# Substitutions in a nanobody against a Terrabacteria phosphoesterase

The starting design is a 122-residue nanobody (VHH) modelled against a phosphoesterase from the Terrabacteria group, whose sequence here may be one domain of the protein. Nothing below is measured; all structures and effects on binding are computed.

Target sequence: MTARIAVLSDVHGNALALEAVRKAIRKEKPDAILVAGDHALNGPDPVGAIAVLREMETEGAIIVQGNTDIAVADADYGAAFPWMAEGVPDPLRIAAEWAHNALDDEALSWLRRLPAERRLRIGETLVLVTHASPGSQTAGFDKDLDAGTTLERMSRTDARIICCGHTHLPEVRDFGWKQIVNDGSAGYVFDGDPTASWALVTLDDETVTAEIRRAEFDVLAVANAVSARSLPGDVYRAATIRTGKLVR

Starting design: QVQLVESGGGLVQPGGSLRLSCAASGFTISDYHMGWYRQAPGKQRELVARFYNNGKTYYADSVKGRFTISGDNAKNTVYLQMNSLKPEDTAVYYCNAITAPTPGRTDLDLYWGQGTQVTVSS

In silico complex, binder last:
């Protein structure tokens, strides 16, 4: 029995990118849609992004919480950014506050209540969706992560397939007995390609294949909308969106 | 034990009607998104209609206006009423269920029935 699973994440308030990915996903007619967190922070339209995601959820999309969703919903920067032990920089805090203030109580409650992980069983195959890695919203599968740490993180789940994001760098890693499918980012990608990134996973009995997909959206409109906010750091966020390269 | 049992398939002339049923056991359909898929020989399985746990529906463009999906929670059964049938509707029809991902649910399942044959031929 074949199953087709669409994976996206890290929309980061980029509703135009999310709409483009959703349109592309519909053409693939997947059996399931997984959304791996980080829905609201950074981009110019957290209200629109969450509205689309909630509509997708009513249609069966399986959505989890990312670390920046905690920052937006609860201002819990210690939980969201544990590597910033001395506190978060003002540009990051102000952006999180901006997104929080743009969202109504229902949207904030929705972000707050999302589970950290979800598992989908398809026959004998177990699929995990998590933001960064099994058991963590913050410790991801970075490209330079050593083999021992990679294996340790993978071992924290019995799932055959780990679907995640967080790094904003799309990557499929196939270890034979387990796969890591990092979709990259729909709305805030760092791989040098400004188009939206998502993944398509195909199960054919015991065979798992995964493919990174791209969707075009009006990159300049999104970048200009970020610039129009005039928040600290928005010049860098707009440049990142325009280029697909992380600008600090 | 979870089971999805399809019935109501058969041979019908073009322009005719059939009503498919999917009786579910081992779970309550109101906790799931229920659907009908079909697979013609040599083709990929395609979603035909979905009955979401909130009562909303979806139809593939190829069946809009001709097919109607509905649910009966009391009988734990989902139906597909197929009107104005065409030869291209010939396929095995599969019932499907996926757990509705409501708050607090972290373990979800995707189930398939065994299928029922629909043949539209003069």

Numbering is sequential along each chain and follows no antibody scheme. The binder's CDR3 runs alongside the target strand spanning R118 to I122, with binder T106, L108 and L110 pairing backbone to backbone with target R119 and R121. Binder D107 forms a salt bridge with target R119, while binder I98, L108 and L110 cover a nonpolar patch made of target I62, L120 and I122. In CDR2, Y52 rests on target E59. Framework residues R45 and W112 lie against target M1, and R45 also bonds to target D31 and the backbone of T2.

1. With L108W, affinity for the target is predicted to fall sharply. In the starting design, this CDR3 leucine sits against target I62 and L120 while its backbone pairs with R119 and R121. The mutant cannot be placed reliably on the target, which suggests that an indole ring is too bulky for a site where the two backbones are held close.

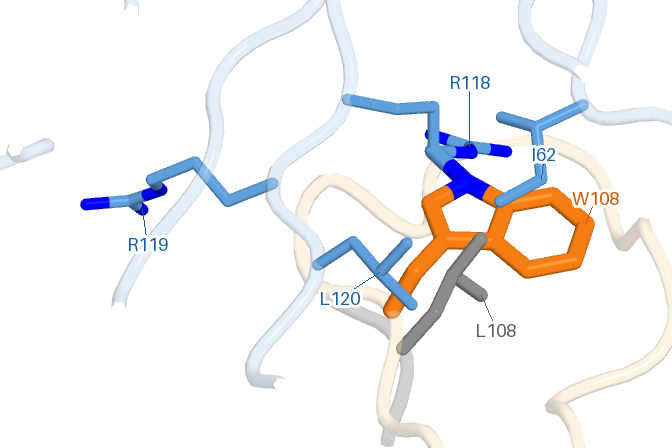
L108W near target I62, R118, R119 and L120, with the old side chain in gray, the new one in orange and target residues in blue. The close-ups each come from a single predicted structure, whose polar contacts are dashed; only those that persist from model to model count as bonds in the text.

2. Bearing the Y52R substitution, the binder is expected to bind much less strongly. The CDR2 tyrosine lies against target E59. Although arginine could in principle complement that carboxylate, no dependable binding arrangement emerges. The aromatic ring may offer a better packing surface than a flexible, charged chain.

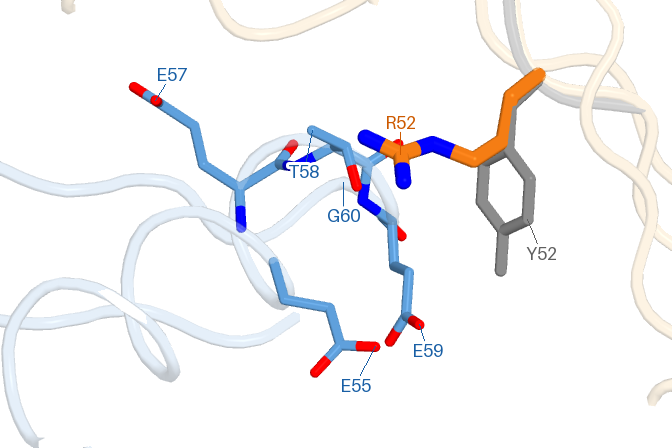
Y52R laid onto the earlier design's pose, with target E55, E57, T58, E59 and G60.

3. If the binder carries L110E, it is predicted to bind far more weakly. L110 in CDR3 pairs with the backbone of target R121 and touches I122, whereas the mutant has no well-defined position on the target. Glutamate probably gives up nonpolar contact and may also bring a negative charge too near target D31.

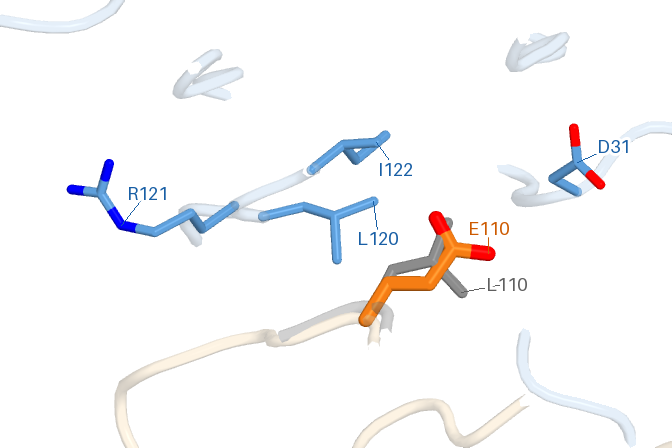
L110E laid onto the earlier design's pose, with target D31, L120, R121 and I122.

4. The L110H mutant shows much poorer predicted binding. It too yields no trustworthy model of the complex. Histidine is mostly uncharged, so repulsion alone cannot account for both results at this position. A likelier common cause is that polar side chains replace leucine poorly against target I122.

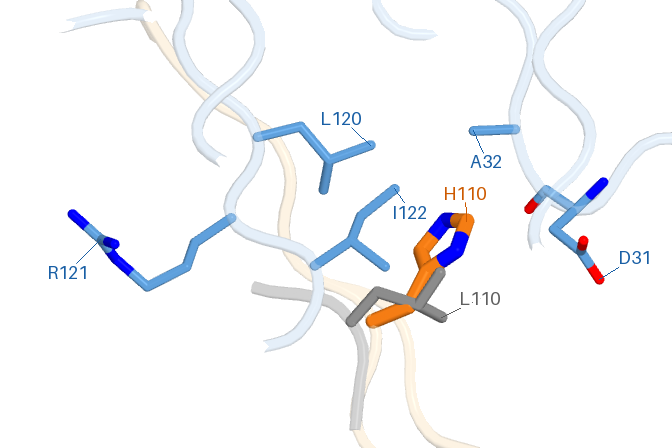
L110H laid onto the earlier design's pose, with target D31, A32, L120, R121 and I122.

5. The computed consequence of R105M is strengthened binding. This CDR3 position hydrogen-bonds to target R118 through its backbone, and methionine keeps that bond. Binder P101 leaves target G60 and I62 and loses its own hydrogen bond to R118, resting against that residue instead, while framework Q44 meets target R4. Removing a positive charge near an arginine-rich strand plausibly eases repulsion. The mutant becomes the incumbent, the best design so far and the base for further substitutions.

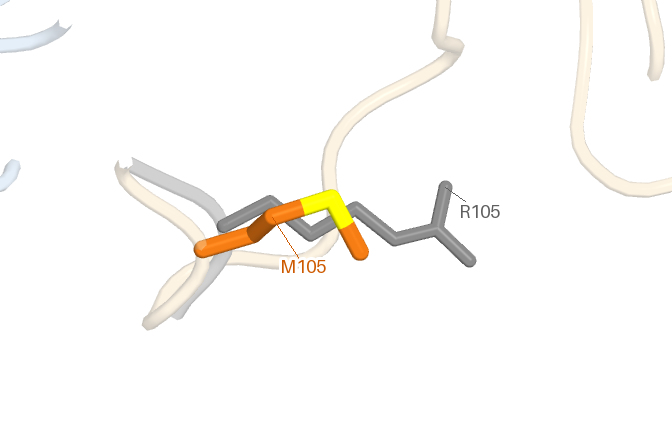
R105M, with no target residue close enough to be drawn.

6. Applied to the R105M incumbent, L108W is predicted to be highly detrimental to binding. The leucine still contacts target I62 and L120 within the paired strand, and tryptophan again leaves the complex unresolved. The change at position 105 has apparently made no room for the larger ring.

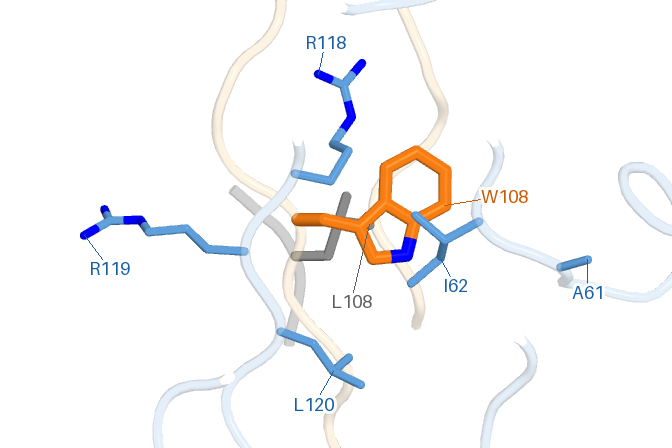
L108W with target A61, I62, R118, R119 and L120.

7. With I98L, affinity is expected to increase. Isoleucine at this CDR3 position touches target L120, whereas leucine lies against G60. The two are equal in size and similarly nonpolar, so the gain probably reflects shape: branching farther from the backbone may fit the surface left open by the target's glycine. The incumbent now carries I98L/R105M.

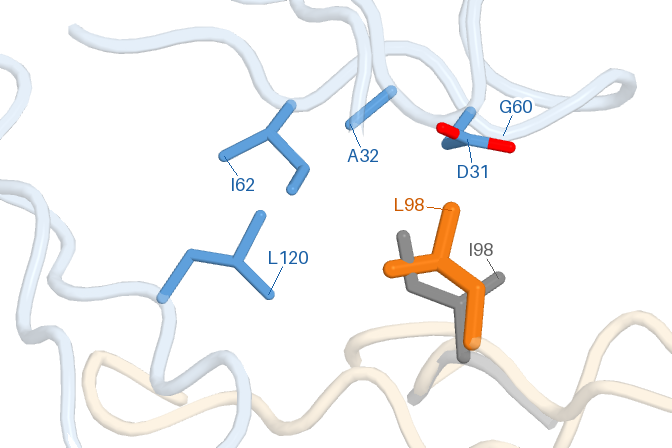
I98L with target D31, A32, G60, I62 and L120.

8. Bearing L108W, the new incumbent is predicted to bind far less strongly. Before the substitution, L108 keeps its backbone pairing and its contact with target I62, though it no longer rests on L120. Tryptophan once more gives no reliable complex, so the apparent size limit survives the repacking at position 98.

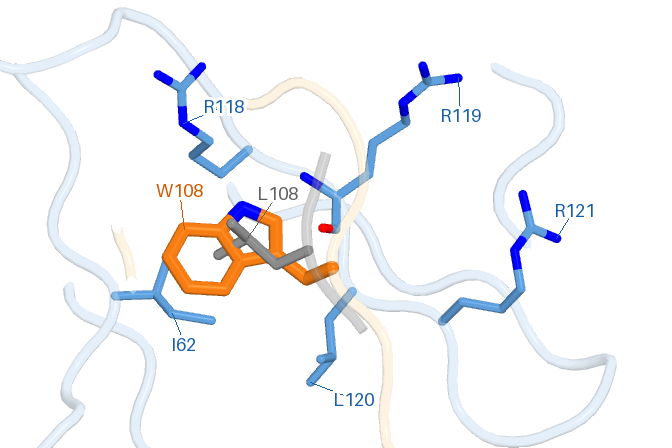
L108W with target I62, R118, R119, L120 and R121.

9. If the incumbent takes L108N, it is expected to bind much more weakly. Asparagine retains the backbone pairing, touches target I62 and L120, and adds a hydrogen bond to the backbone of R119. Elsewhere, binder R50 loses a hydrogen bond to the backbone of target P30. The new bond probably fails to repay the cost of stripping water from an amide among nonpolar neighbours.

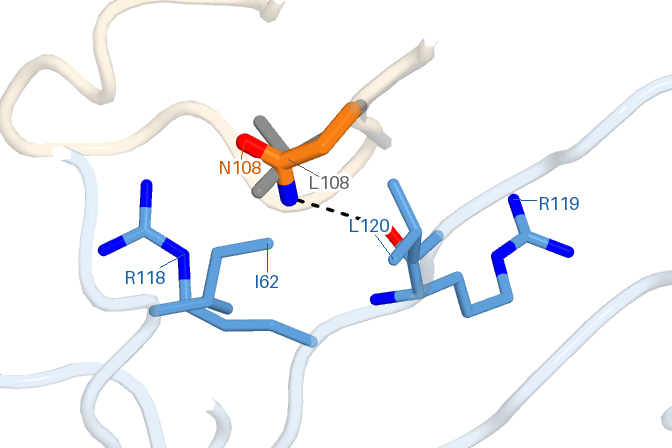
L108N with target I62, R118, R119 and L120.

10. The D109Y mutant shows essentially unchanged predicted binding. This CDR3 aspartate only grazes target L120 and R121. Tyrosine lies against R121, and the adjacent binder L108 gains contact with target R118. The added contact brings no clear net benefit, and the substitution is not carried forward.

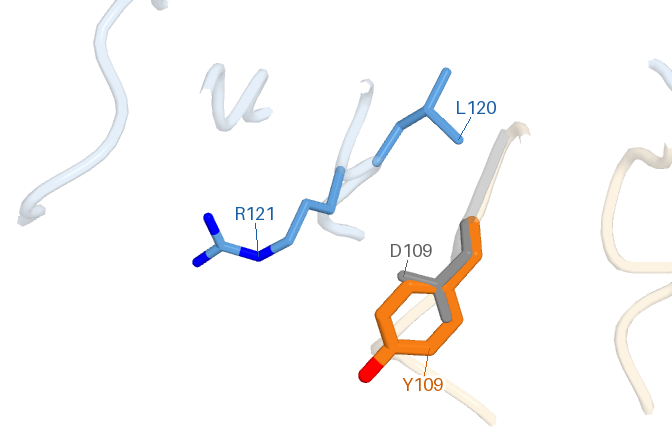
D109Y with target L120 and R121.

11. The predicted consequence of T106W is greatly weakened binding. T106 in CDR3 pairs with the backbone of target R119, and tryptophan preserves this bond while reaching target E117. These contacts do not explain the loss, although so large a ring may be hard for the loop to accommodate.

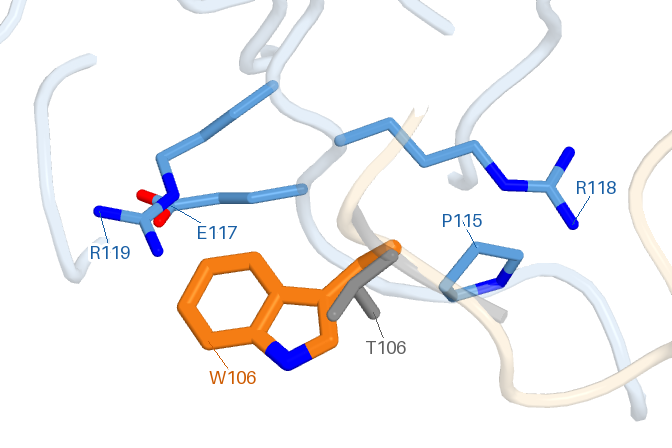
T106W with target P115, E117, R118 and R119.

12. Applied to the incumbent, L108V is predicted to be roughly neutral for binding. Valine maintains the pairing with target R119 and R121 and the contact with I62, and it also touches L120. Set beside tryptophan and asparagine, it suggests that this site needs an aliphatic side chain of modest size. The incumbent keeps leucine.

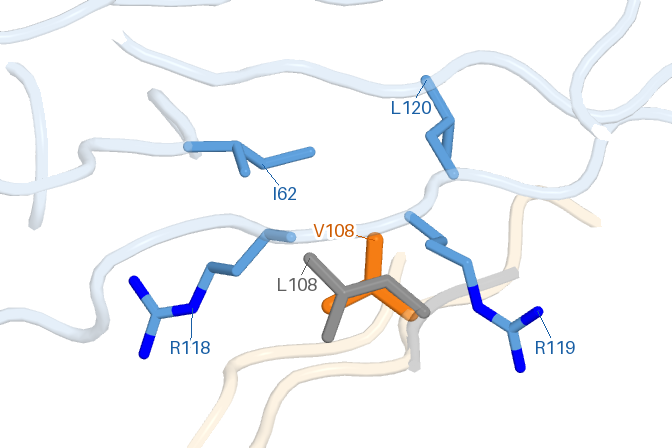
L108V with target I62, R118, R119 and L120.

13. With D107G, modelled affinity drops steeply. The CDR3 aspartate forms a salt bridge with target R119, which glycine scarcely reaches. The hydrogen bond from binder R50 to target P30 also disappears. Loss of the charge pair is the likeliest cause, perhaps compounded by added flexibility within the paired segment.

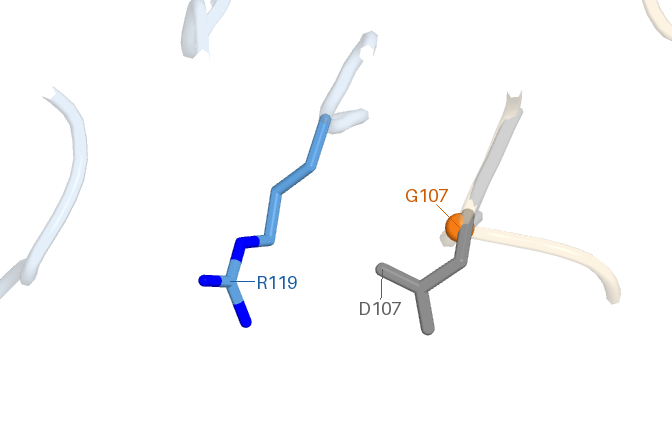
D107G with target R119.

14. Bearing T106I, the binder is expected to bind about as strongly as the incumbent. Isoleucine keeps the backbone bond to target R119 and adds contact with P115. Both threonine and isoleucine are compact and β-branched, a shape that suits an extended backbone and may explain why they fare better than tryptophan. Threonine is retained.

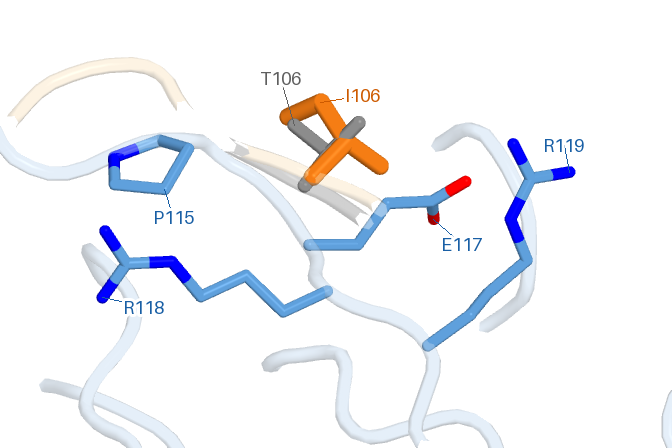
T106I with target P115, E117, R118 and R119.

15. If the incumbent takes D109G, it is predicted to bind more strongly. Glycine, like aspartate, makes only marginal contact with target L120 and R121. The gains lie at target R118, which now hydrogen-bonds to the backbone of binder P103 and contacts binder L108. Tyrosine also removes the charge and produces the L108 contact without clear benefit, so glycine's backbone freedom may be what lets the loop settle. The incumbent becomes I98L/R105M/D109G.

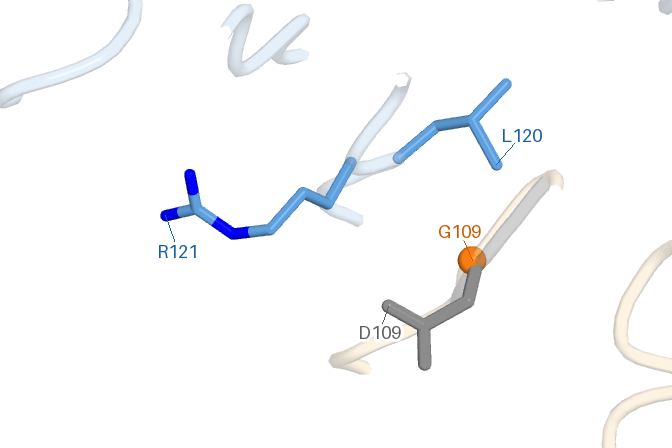
D109G with target L120 and R121.

16. The H33S mutant shows far poorer computed binding. H33 in CDR1 only brushes target E57, T58 and G60, and serine makes no consistent contact. Target R118 loses both its hydrogen bond to binder P103 and its contact with binder L108. The histidine may therefore matter indirectly, by supporting the conformation of CDR3.

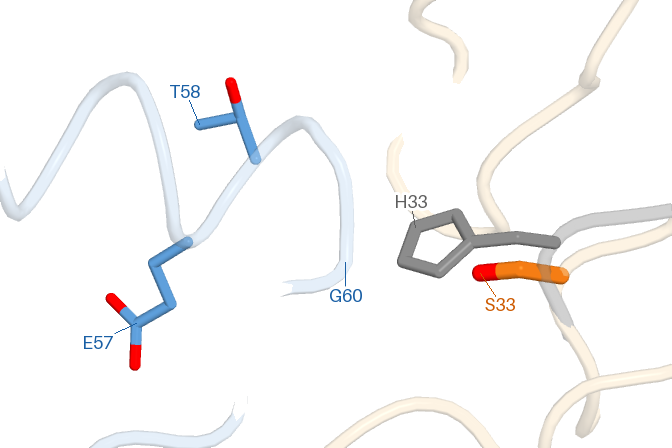
H33S with target E57, T58 and G60.

17. The predicted consequence of Y52R in this incumbent is weakened binding. This time the mutant has a defined interface, in which arginine lies against target E59 as tyrosine does and adds a salt bridge to it. However, binder P103 loses its hydrogen bond to target R118. The charge pair apparently does not make up for the aromatic ring, and tyrosine stays.

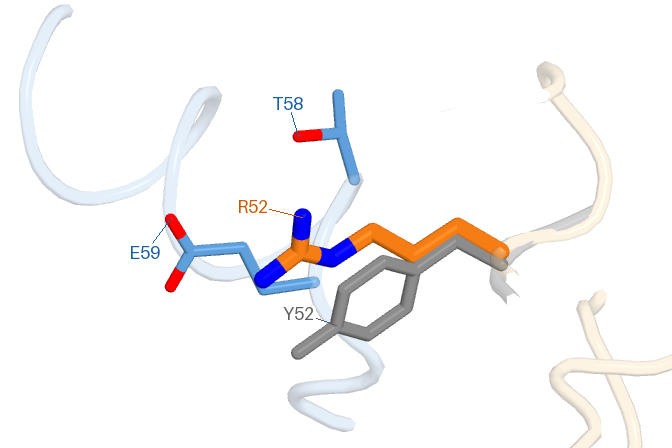
Y52R with target T58 and E59.

The best design overall is I98L/R105M/D109G. It is predicted to bind far better than the starting design, and its interface is modelled with confidence.

Final design: QVQLVESGGGLVQPGGSLRLSCAASGFTISDYHMGWYRQAPGKQRELVARFYNNGKTYYADSVKGRFTISGDNAKNTVYLQMNSLKPEDTAVYYCNALTAPTPGMTDLGLYWGQGTQVTVSS

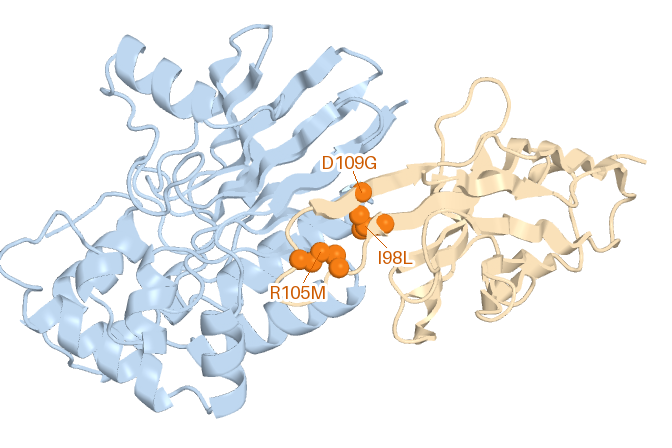
The final complex, with the target in pale blue, the binder in pale orange and the substituted positions of I98L/R105M/D109G as orange spheres.

Against this target, the predictions favor a CDR3 that pairs with the backbone of target R119 and R121 through binder positions 106, 108 and 110, and holds target R118 with the backbones of T102, P103 and M105. Along the paired segment they favor threonine or isoleucine at 106, aspartate at 107 for the salt bridge to target R119, leucine or valine at 108, glycine at 109 and leucine at 110. Leucine is preferred to isoleucine at 98, and methionine to arginine at 105. Outside CDR3, they favor keeping Y52 against target E59 and keeping H33 despite its slight contact. Framework Y37, R45 and W112 complete the modelled interface around target M1, T2 and D31, though no mutant tests them.

The predictions disfavor tryptophan at binder positions 106 and 108, polar side chains at 108 and 110, glycine at 107, serine at 33 and arginine at 52. An added hydrogen bond or salt bridge does not by itself improve predicted binding, and the substitutions that do improve it all leave the strand pairing and its leucines in place.